Editing an antibody Fv against a BolA family protein

The target was a BolA family transcriptional regulator from Alphaproteobacteria.

Target sequence: MNESTIYKKLNNFFEPEHLQVINDSEKHRGHAGSPNTGNSHFSIVIKSKRLCSINKVASQRLIYNVLKDEMKNSIHALSIKILT

Starting Fv: VH: EVQLVQSGAEVKKPGESLKISCKGSGYNATEGSIGWVRQMPGKGLEWMGIIIPILGVSRYSPSFQGQVTISADKSITTAYLQWSSLKASDTAMYYCARLKQIIRKLLIYWGQGTLVTVSS VL: DIVMTQTPLSSPVTLGQPASISCRSSQSPDDDDAYLFLSWLQQRPGQPPRLLIYKASTRASGVPDRFSGSGAGTDFTLKISRVEAEDVGVYYCMQTFLYQATFGGGTKVEIK

Modelled complex:
Amino acid sequence: MNESTIYKKLNNFFEPEHLQVINDSEKHRGHAGSPNTGNSHFSIVIKSKRLCSINKVASQRLIYNVLKDEMKNSIHALSIKILT
Amino acid sequence: EVQLVQSGAEVKKPGESLKISCKGSGYNATEGSIGWVRQMPGKGLEWMGIIIPILGVSRYSPSFQGQVTISADKSITTAYLQWSSLKASDTAMYYCARLKQIIRKLLIYWGQGTLVTVSS
Amino acid sequence: DIVMTQTPLSSPVTLGQPASISCRSSQSPDDDDAYLFLSWLQQRPGQPPRLLIYKASTRASGVPDRFSGSGAGTDFTLKISRVEAEDVGVYYCMQTFLYQATFGGGTKVEIK
Repeated sequence: MNESTIYKKLNNFFEPEHLQVINDSEKHRGHAGSPNTGNSHFSIVIKSKRLCSINKVASQRLIYNVLKDEMKNSIHALSIKILT
Repeated sequence: EVQLVQSGAEVKKPGESLKISCKGSGYNATEGSIGWVRQMPGKGLEWMGIIIPILGVSRYSPSFQGQVTISADKSITTAYLQWSSLKASDTAMYYCARLKQIIRKLLIYWGQGTLVTVSS
Repeated sequence: DIVMTQTPLSSPVTLGQPASISCRSSQSPDDDDAYLFLSWLQQRPGQPPRLLIYKASTRASGVPDRFSGSGAGTDFTLKISRVEAEDVGVYYCMQTFLYQATFGGGTKVEIK
């Protein structure tokens, strides 16, 4: 559910050269403040022209804004690697 | 040019461990993901799982979860498929493959295969 | 789990004549167009597999136009309009979703 939703939204907005979305909630199960829903922790690797021209803070903010509904409702943590 | 070069053929006995490798070149390794496919003699293709080396995360087909380990080296250019205790039923050809899915395009590049023979 | 069923198991074909291979998925792929694919692979004797078709009908780079794919939902078809000697091998349908794949059982194409 959340992997494909996240992938679709990032794909549509950024039209990236490279995009990987991985659910790593099992890796983080049991951490303090972590929900145990199986959909709470995600890692993103992304390469996009829209991200290459802005700084890392602005890039992370843009990604969070694209995923704002998911951040409110289900995602506890995102790990973001932006490739250049 | 994208190339995946696998380690050579292996002849092993049941109960022995084994680690085979797949070294990629010709692409940005930070954008690589490497899958493993088994083909038993005279049989079709079976997807085993995949690794995303830059993240250090592996995903397995349910049939192979707990049966093998998929890993990568620290330089992220080589992926591994590993058994802690081989069985005769592990006799097969093993292919690695680089999968890259971009908007409206799928790229797949294959290694040459590694034949693993497990017999008494 | 998704099961991919291919028919026929073997397709002996006269050189220059068409071949048709069917694939049925036990579950429909997602309706999204960006990342969930029904694909076709070719495996020539003694060689690794090769991508022929992805997204059901899109030919991969370097694949001749005698290969065509069609279908939607759960039923898909690969056609070879005029079989050549180099087309001998086993053909697999493959359904991918992000980091998972499922293969059909394969169809052997051979010259009779």

All structures and outcomes here were computed rather than measured, so real binding may differ.

The first candidate, heavy-chain Glu31Tyr with Ile54Val (numbering each chain sequentially), was expected to be a weaker binder than the start. Glu31 in CDR-H1 had rested against target His18 and formed a salt bridge with target Lys47, while Ile54 in CDR-H2 had touched target Val45 and Lys81. Neither replacement could be placed reliably, so blaming the lost charge was only a guess. The start remained the working design.

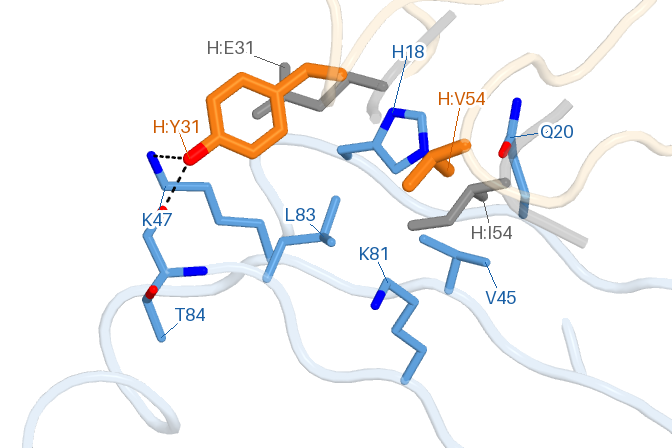
Heavy-chain Glu31Tyr and Ile54Val near target His18, Val45, Lys47 and Lys81, with old side chains gray, new ones orange and target residues blue. Dashes in these pictures mark polar contacts in a single prediction; the text follows the consensus of the predictions, so the two can differ.

Heavy-chain Ile103Arg with light-chain Leu98Gly was predicted to diminish binding. Ile103 in CDR-H3 had lain against target Asn11 and Glu15, and Leu98 in CDR-L3 against Glu3 and Tyr7 on a target helix. The new geometry was too uncertain to interpret, although giving up either hydrophobic side chain could have cost packing.

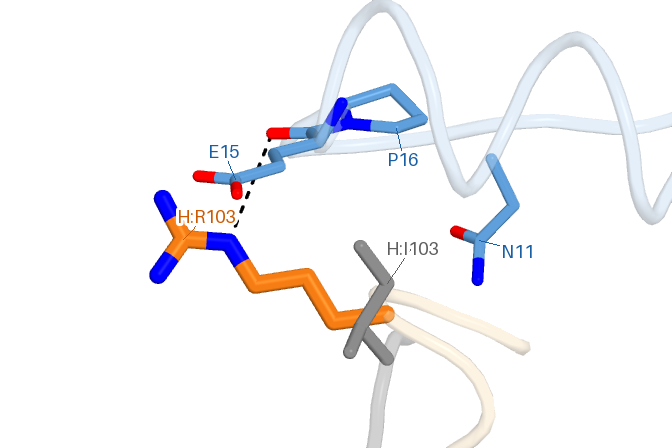
Heavy-chain Ile103Arg with target Asn11, Glu15 and Pro16.

Heavy-chain Ile54Val with Ile102Thr was predicted to boost binding greatly, and this became the working design. Val54 still reached target Val45 and Lys81, while position 102 in CDR-H3 moved from target Glu17 to His18. Next door, heavy-chain Ile103 gained packing with target Tyr7 and a backbone hydrogen bond to target Asn11, and heavy-chain Arg104 bonded to the backbone of target Glu15. Heavy-chain Val57 lost touch with target Ile22, as did light-chain Tyr35 with target Tyr7. The smaller, polar threonine may have let CDR-H3 settle better, but neither edit was tested alone.

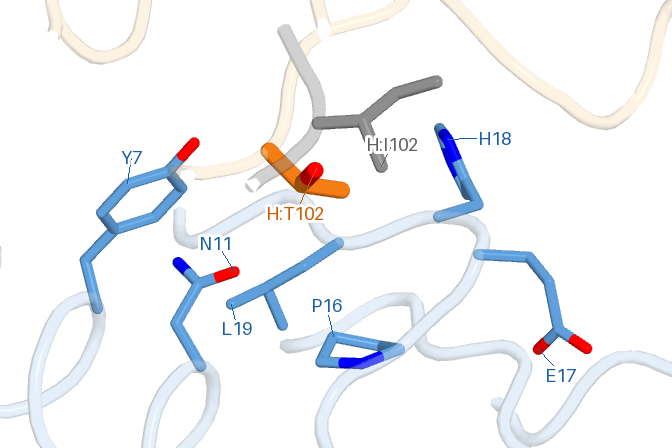
Heavy-chain Ile102Thr with target Tyr7, Asn11, Glu17 and His18.

The candidate with heavy-chain Ile103Asp and Arg104Lys was expected to be a weaker binder. Asp103 hydrogen-bonded to target Asn11 but lacked the isoleucine's packing against that residue and target Tyr7. Arg104 had bonded to the backbone of target Glu15 and Pro16, whereas Lys104 found no lasting partner. Lysine kept the charge, but perhaps could not replace arginine's broad hydrogen-bonding group at this loop.

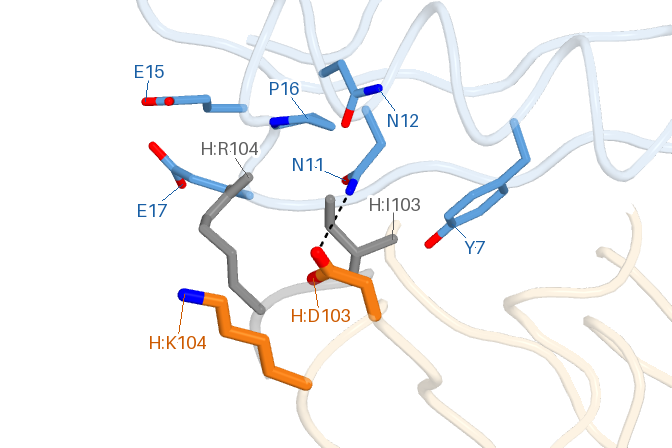
Heavy-chain Ile103Asp and Arg104Lys with target Tyr7, Asn11, Glu15 and Pro16.

On its own, heavy-chain Glu31Leu was predicted to diminish binding sharply. Leucine could not have reproduced the salt bridge to target Lys47, and its position was too uncertain to tell whether it still met target His18. This single edit suggested that the acidic group mattered here.

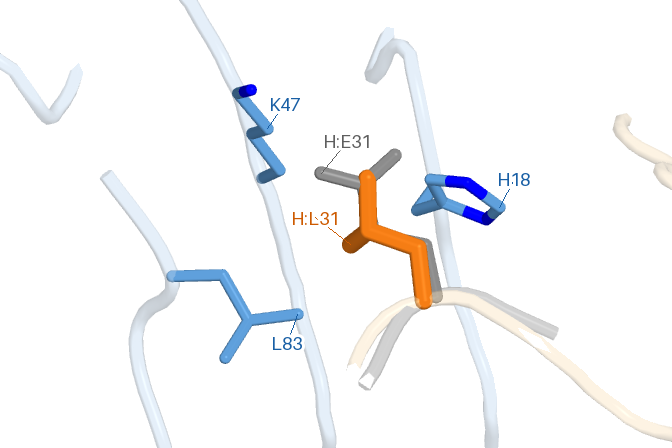
Heavy-chain Glu31Leu with target His18, Lys47 and Leu83.

Light-chain Tyr99Lys was expected to give a much weaker binder. The CDR-L3 tyrosine had hydrogen-bonded to target Glu3 and leaned on target Ile22. Lysine did neither and touched target Gln20 instead, while heavy-chain Thr102 came away from target His18. A ring with a polar tip probably served the hydrophobic and acidic partners together in a way a flexible cation could not.

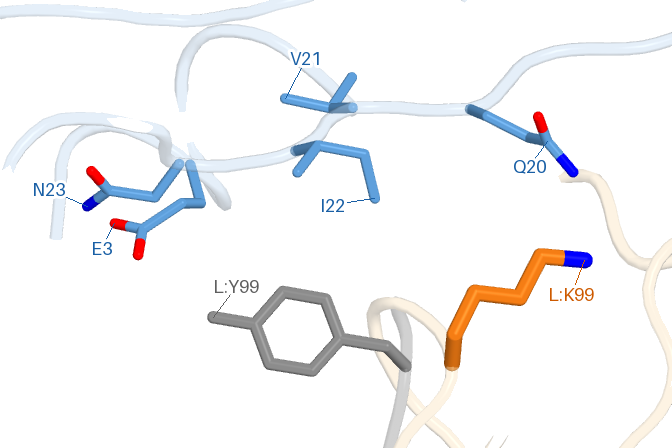
Light-chain Tyr99Lys with target Glu3, Gln20 and Ile22.

For heavy-chain Thr30Pro with Val54Leu, the prediction was diminished binding. Proline lost the contact Thr30 had made with target Leu83. Leu54 kept target Val45 but traded target Lys81 for Leu83, and light-chain Phe37 left target Tyr7. Gains nearby, including heavy-chain Leu55 against target Ile22, evidently did not compensate. Proline's rigidity or leucine's different shape could have been responsible.

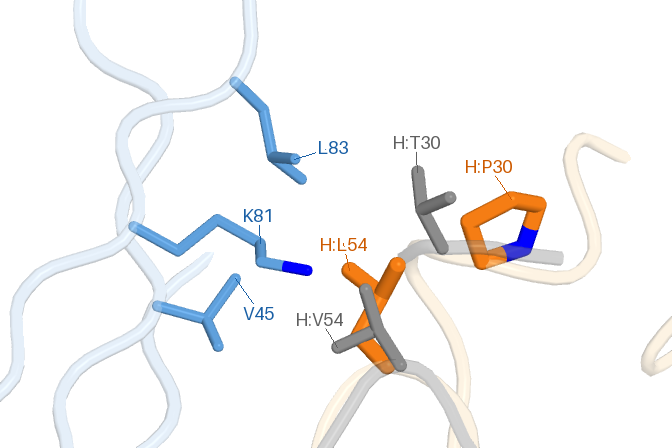
Heavy-chain Val54Leu and Thr30Pro with target Val45, Lys81 and Leu83.

Combining heavy-chain Ser33Gln and Arg104Gly was expected to yield a weaker binder. Ser33 in CDR-H1 had only grazed target Gln20, and the longer glutamine made a hydrogen bond to it. Glycine, however, gave up the arginine's hold on target Glu15 and Pro16. Both replacements of Arg104 had now lost this loop, which hinted at the arginine's value, though each came with another edit.

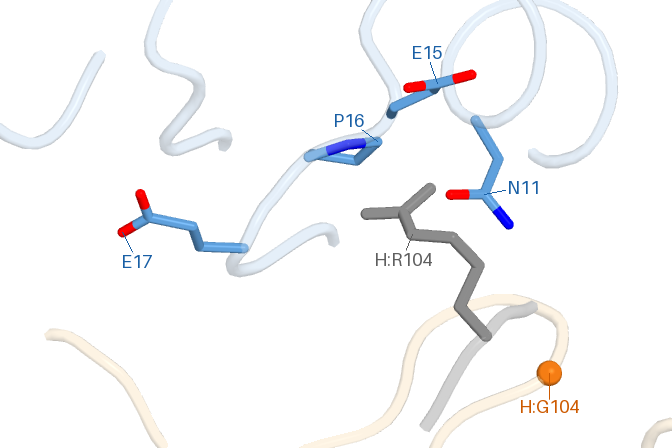
Heavy-chain Arg104Gly with target Asn11, Glu15, Pro16 and Glu17.

The candidate with heavy-chain Thr30Glu and Leu107Thr was expected to be a stronger binder, and both edits entered the working design. Glu30 sat against target Leu83 as threonine had, and position 107 in CDR-H3 had no persistent target contact before or after. The contacts did not explain the gain. An acid near target Lys81 or an indirect effect on CDR-H3 could have contributed.

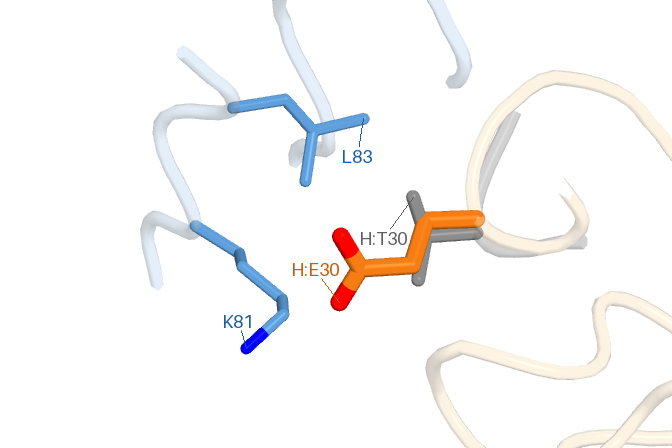
Heavy-chain Thr30Glu with target Lys81 and Leu83.

Heavy-chain Lys100Asn was predicted to boost binding and was carried forward. The CDR-H3 lysine had simply rested on target His18, whereas asparagine hydrogen-bonded to that histidine and to the backbone of target Glu17. Heavy-chain Glu30 also gained a salt bridge with target Lys81. A short amide, able to both donate and accept hydrogen bonds, seemed to suit this stretch of target strand better than a long, charged side chain.

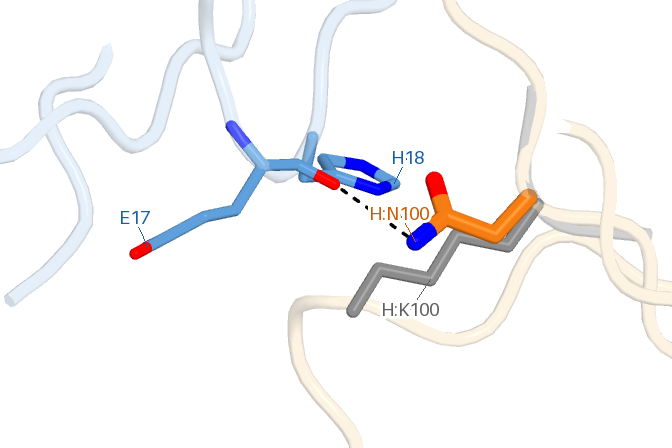
Heavy-chain Lys100Asn with target Glu17 and His18.

Heavy-chain Glu31Tyr, this time alone, was expected to make a weaker binder. Tyrosine lay against target Lys47 and Leu83 and hydrogen-bonded to Lys47 and the backbone of target Thr84. Yet the salt bridge to Lys47 was gone, as were the bridge from heavy-chain Glu30 to target Lys81 and a hydrogen bond from heavy-chain Ser33 to target Gln20. New neutral contacts apparently could not repay the lost charge pairing, consistent with the leucine result.

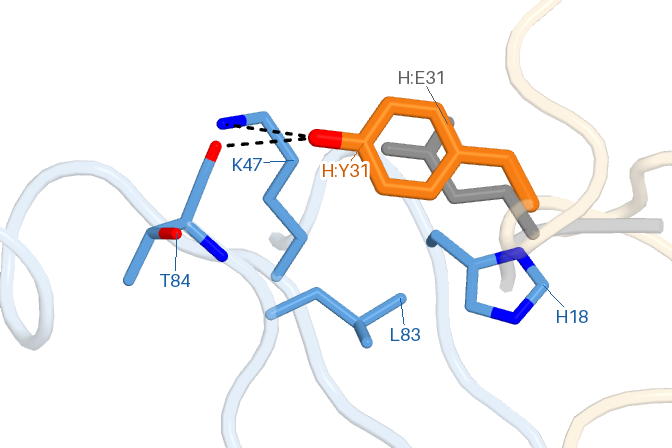
Heavy-chain Glu31Tyr with target His18, Lys47, Leu83 and Thr84.

Heavy-chain Leu55Asn with light-chain Asp33Phe was predicted to diminish binding greatly. Leu55 in CDR-H2 had covered Ile22, Ser43 and Val45 on the target's strands, and asparagine left that patch to hydrogen-bond with target Asp24 as neighboring contacts rearranged. In CDR-L1, Asp33 had formed a salt bridge with target Lys8, while phenylalanine made no stable contact. Each edit appeared to mismatch its site, one polar on a largely hydrophobic patch and the other nonpolar beside a charge, but their shares could not be separated.

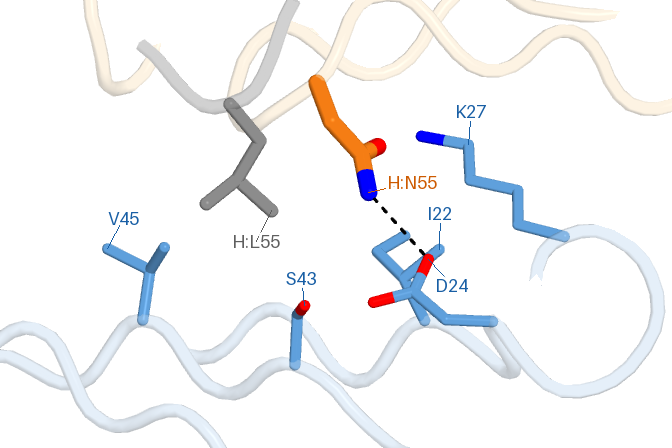
Heavy-chain Leu55Asn with target Ile22, Asp24, Ser43 and Val45.

With heavy-chain Ile103Asn, the Fv was expected to be a weaker binder. Asparagine preserved both the backbone hydrogen bond and the packing with target Asn11, and heavy-chain Thr102 regained target His18, so the contacts offered no clear reason. Arginine, aspartate and asparagine here had all appeared in poorer candidates, suggesting a preference for a hydrophobic side chain, though only asparagine was tried alone.

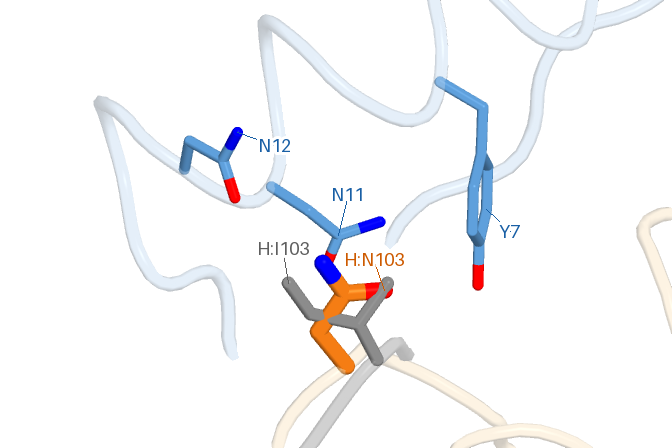
Heavy-chain Ile103Asn with target Tyr7, Asn11 and Asn12.

Light-chain Asp32Glu was predicted to leave binding about unchanged and was not kept. Asp32 had paired with target Lys8 in the starting Fv, but in the working design light-chain Asp33 filled that role. Neither acid at position 32 engaged the target consistently, which probably explained why the extra length mattered little.

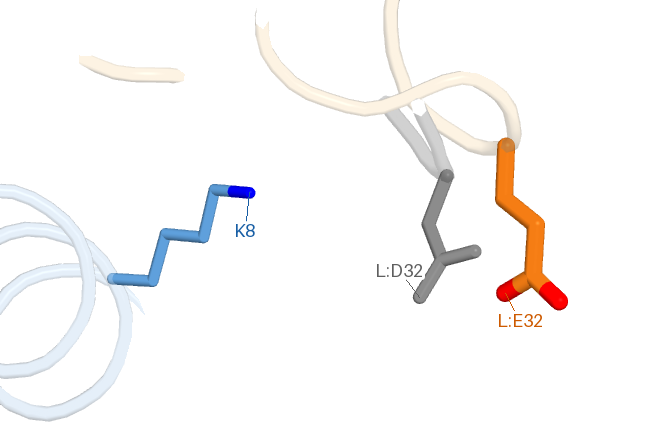
Light-chain Asp32Glu with target Lys8.

Heavy-chain Arg59His with light-chain Phe97Arg was expected to give a weaker binder. Arg59 in CDR-H2 had hydrogen-bonded to the backbone of target Asn23, whereas the shorter histidine leaned on target Ile22. Phe97 in CDR-L3 had covered target Ser4 and Tyr7, but arginine merely brushed Ser4. Losing the backbone bond, the aromatic packing or both could have accounted for the result.

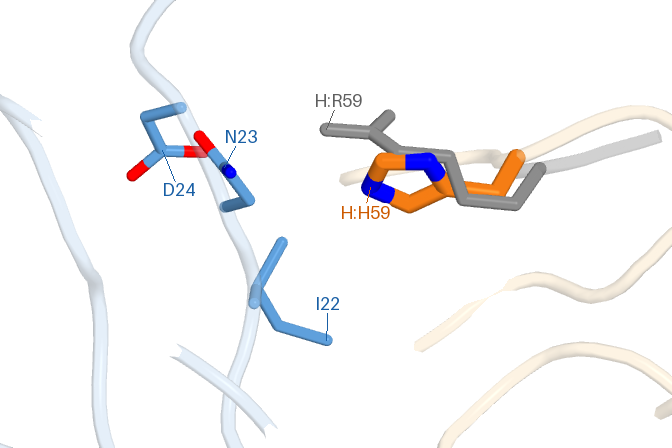
Heavy-chain Arg59His with target Ile22, Asn23 and Asp24.

The best design overall carried heavy-chain Thr30Glu, Ile54Val, Lys100Asn, Ile102Thr and Leu107Thr, with the light chain unchanged. It was expected to be a much stronger binder than the start, with moderate confidence in the modelled interface.

Final Fv: VH: EVQLVQSGAEVKKPGESLKISCKGSGYNAEEGSIGWVRQMPGKGLEWMGIIIPVLGVSRYSPSFQGQVTISADKSITTAYLQWSSLKASDTAMYYCARLNQTIRKLTIYWGQGTLVTVSS VL: DIVMTQTPLSSPVTLGQPASISCRSSQSPDDDDAYLFLSWLQQRPGQPPRLLIYKASTRASGVPDRFSGSGAGTDFTLKISRVEAEDVGVYYCMQTFLYQATFGGGTKVEIK

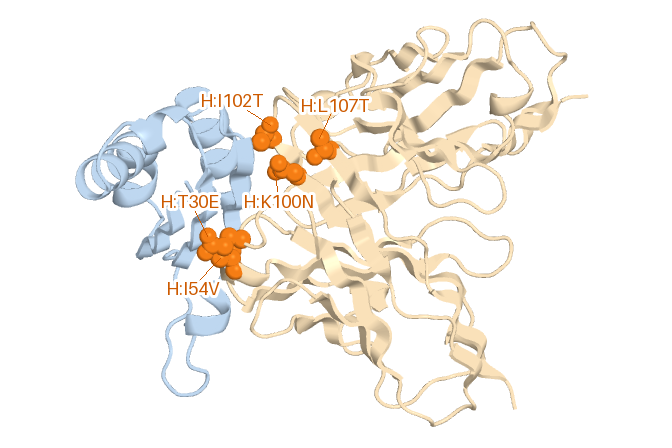
The whole final complex, with the target pale blue, the binder pale orange and side chains that differ from the start as orange spheres.

Taken together, the predictions favored acids facing the target's lysines: heavy-chain Glu31 at Lys47, which had the clearest support, along with heavy-chain Glu30 at Lys81 and light-chain Asp33 at Lys8. Over the target's strands around Ile22 and Val45, they favored aliphatic side chains such as heavy-chain Val54 and Leu55. Light-chain Tyr99 supplied a ring and a hydrogen bond between target Ile22 and Glu3, while hydrophobic light-chain Phe97 and Leu98 covered the helix around target Tyr7. In heavy-chain CDR-H3, the favored set was a short amide at 100 for target Glu17 and His18, isoleucine at 103 by target Asn11 and arginine at 104 by target Glu15, with Thr102 supported only jointly with Val54.

The predictions argued most directly against neutral replacements for heavy-chain Glu31, lysine at light-chain 99 and a polar side chain at heavy-chain 103. Paired edits also cautioned against shortening heavy-chain Arg59 or Arg104 and against giving up the hydrophobic residues over the strands and helix. A new hydrogen bond was generally not favored when it came at the price of a salt bridge or established packing.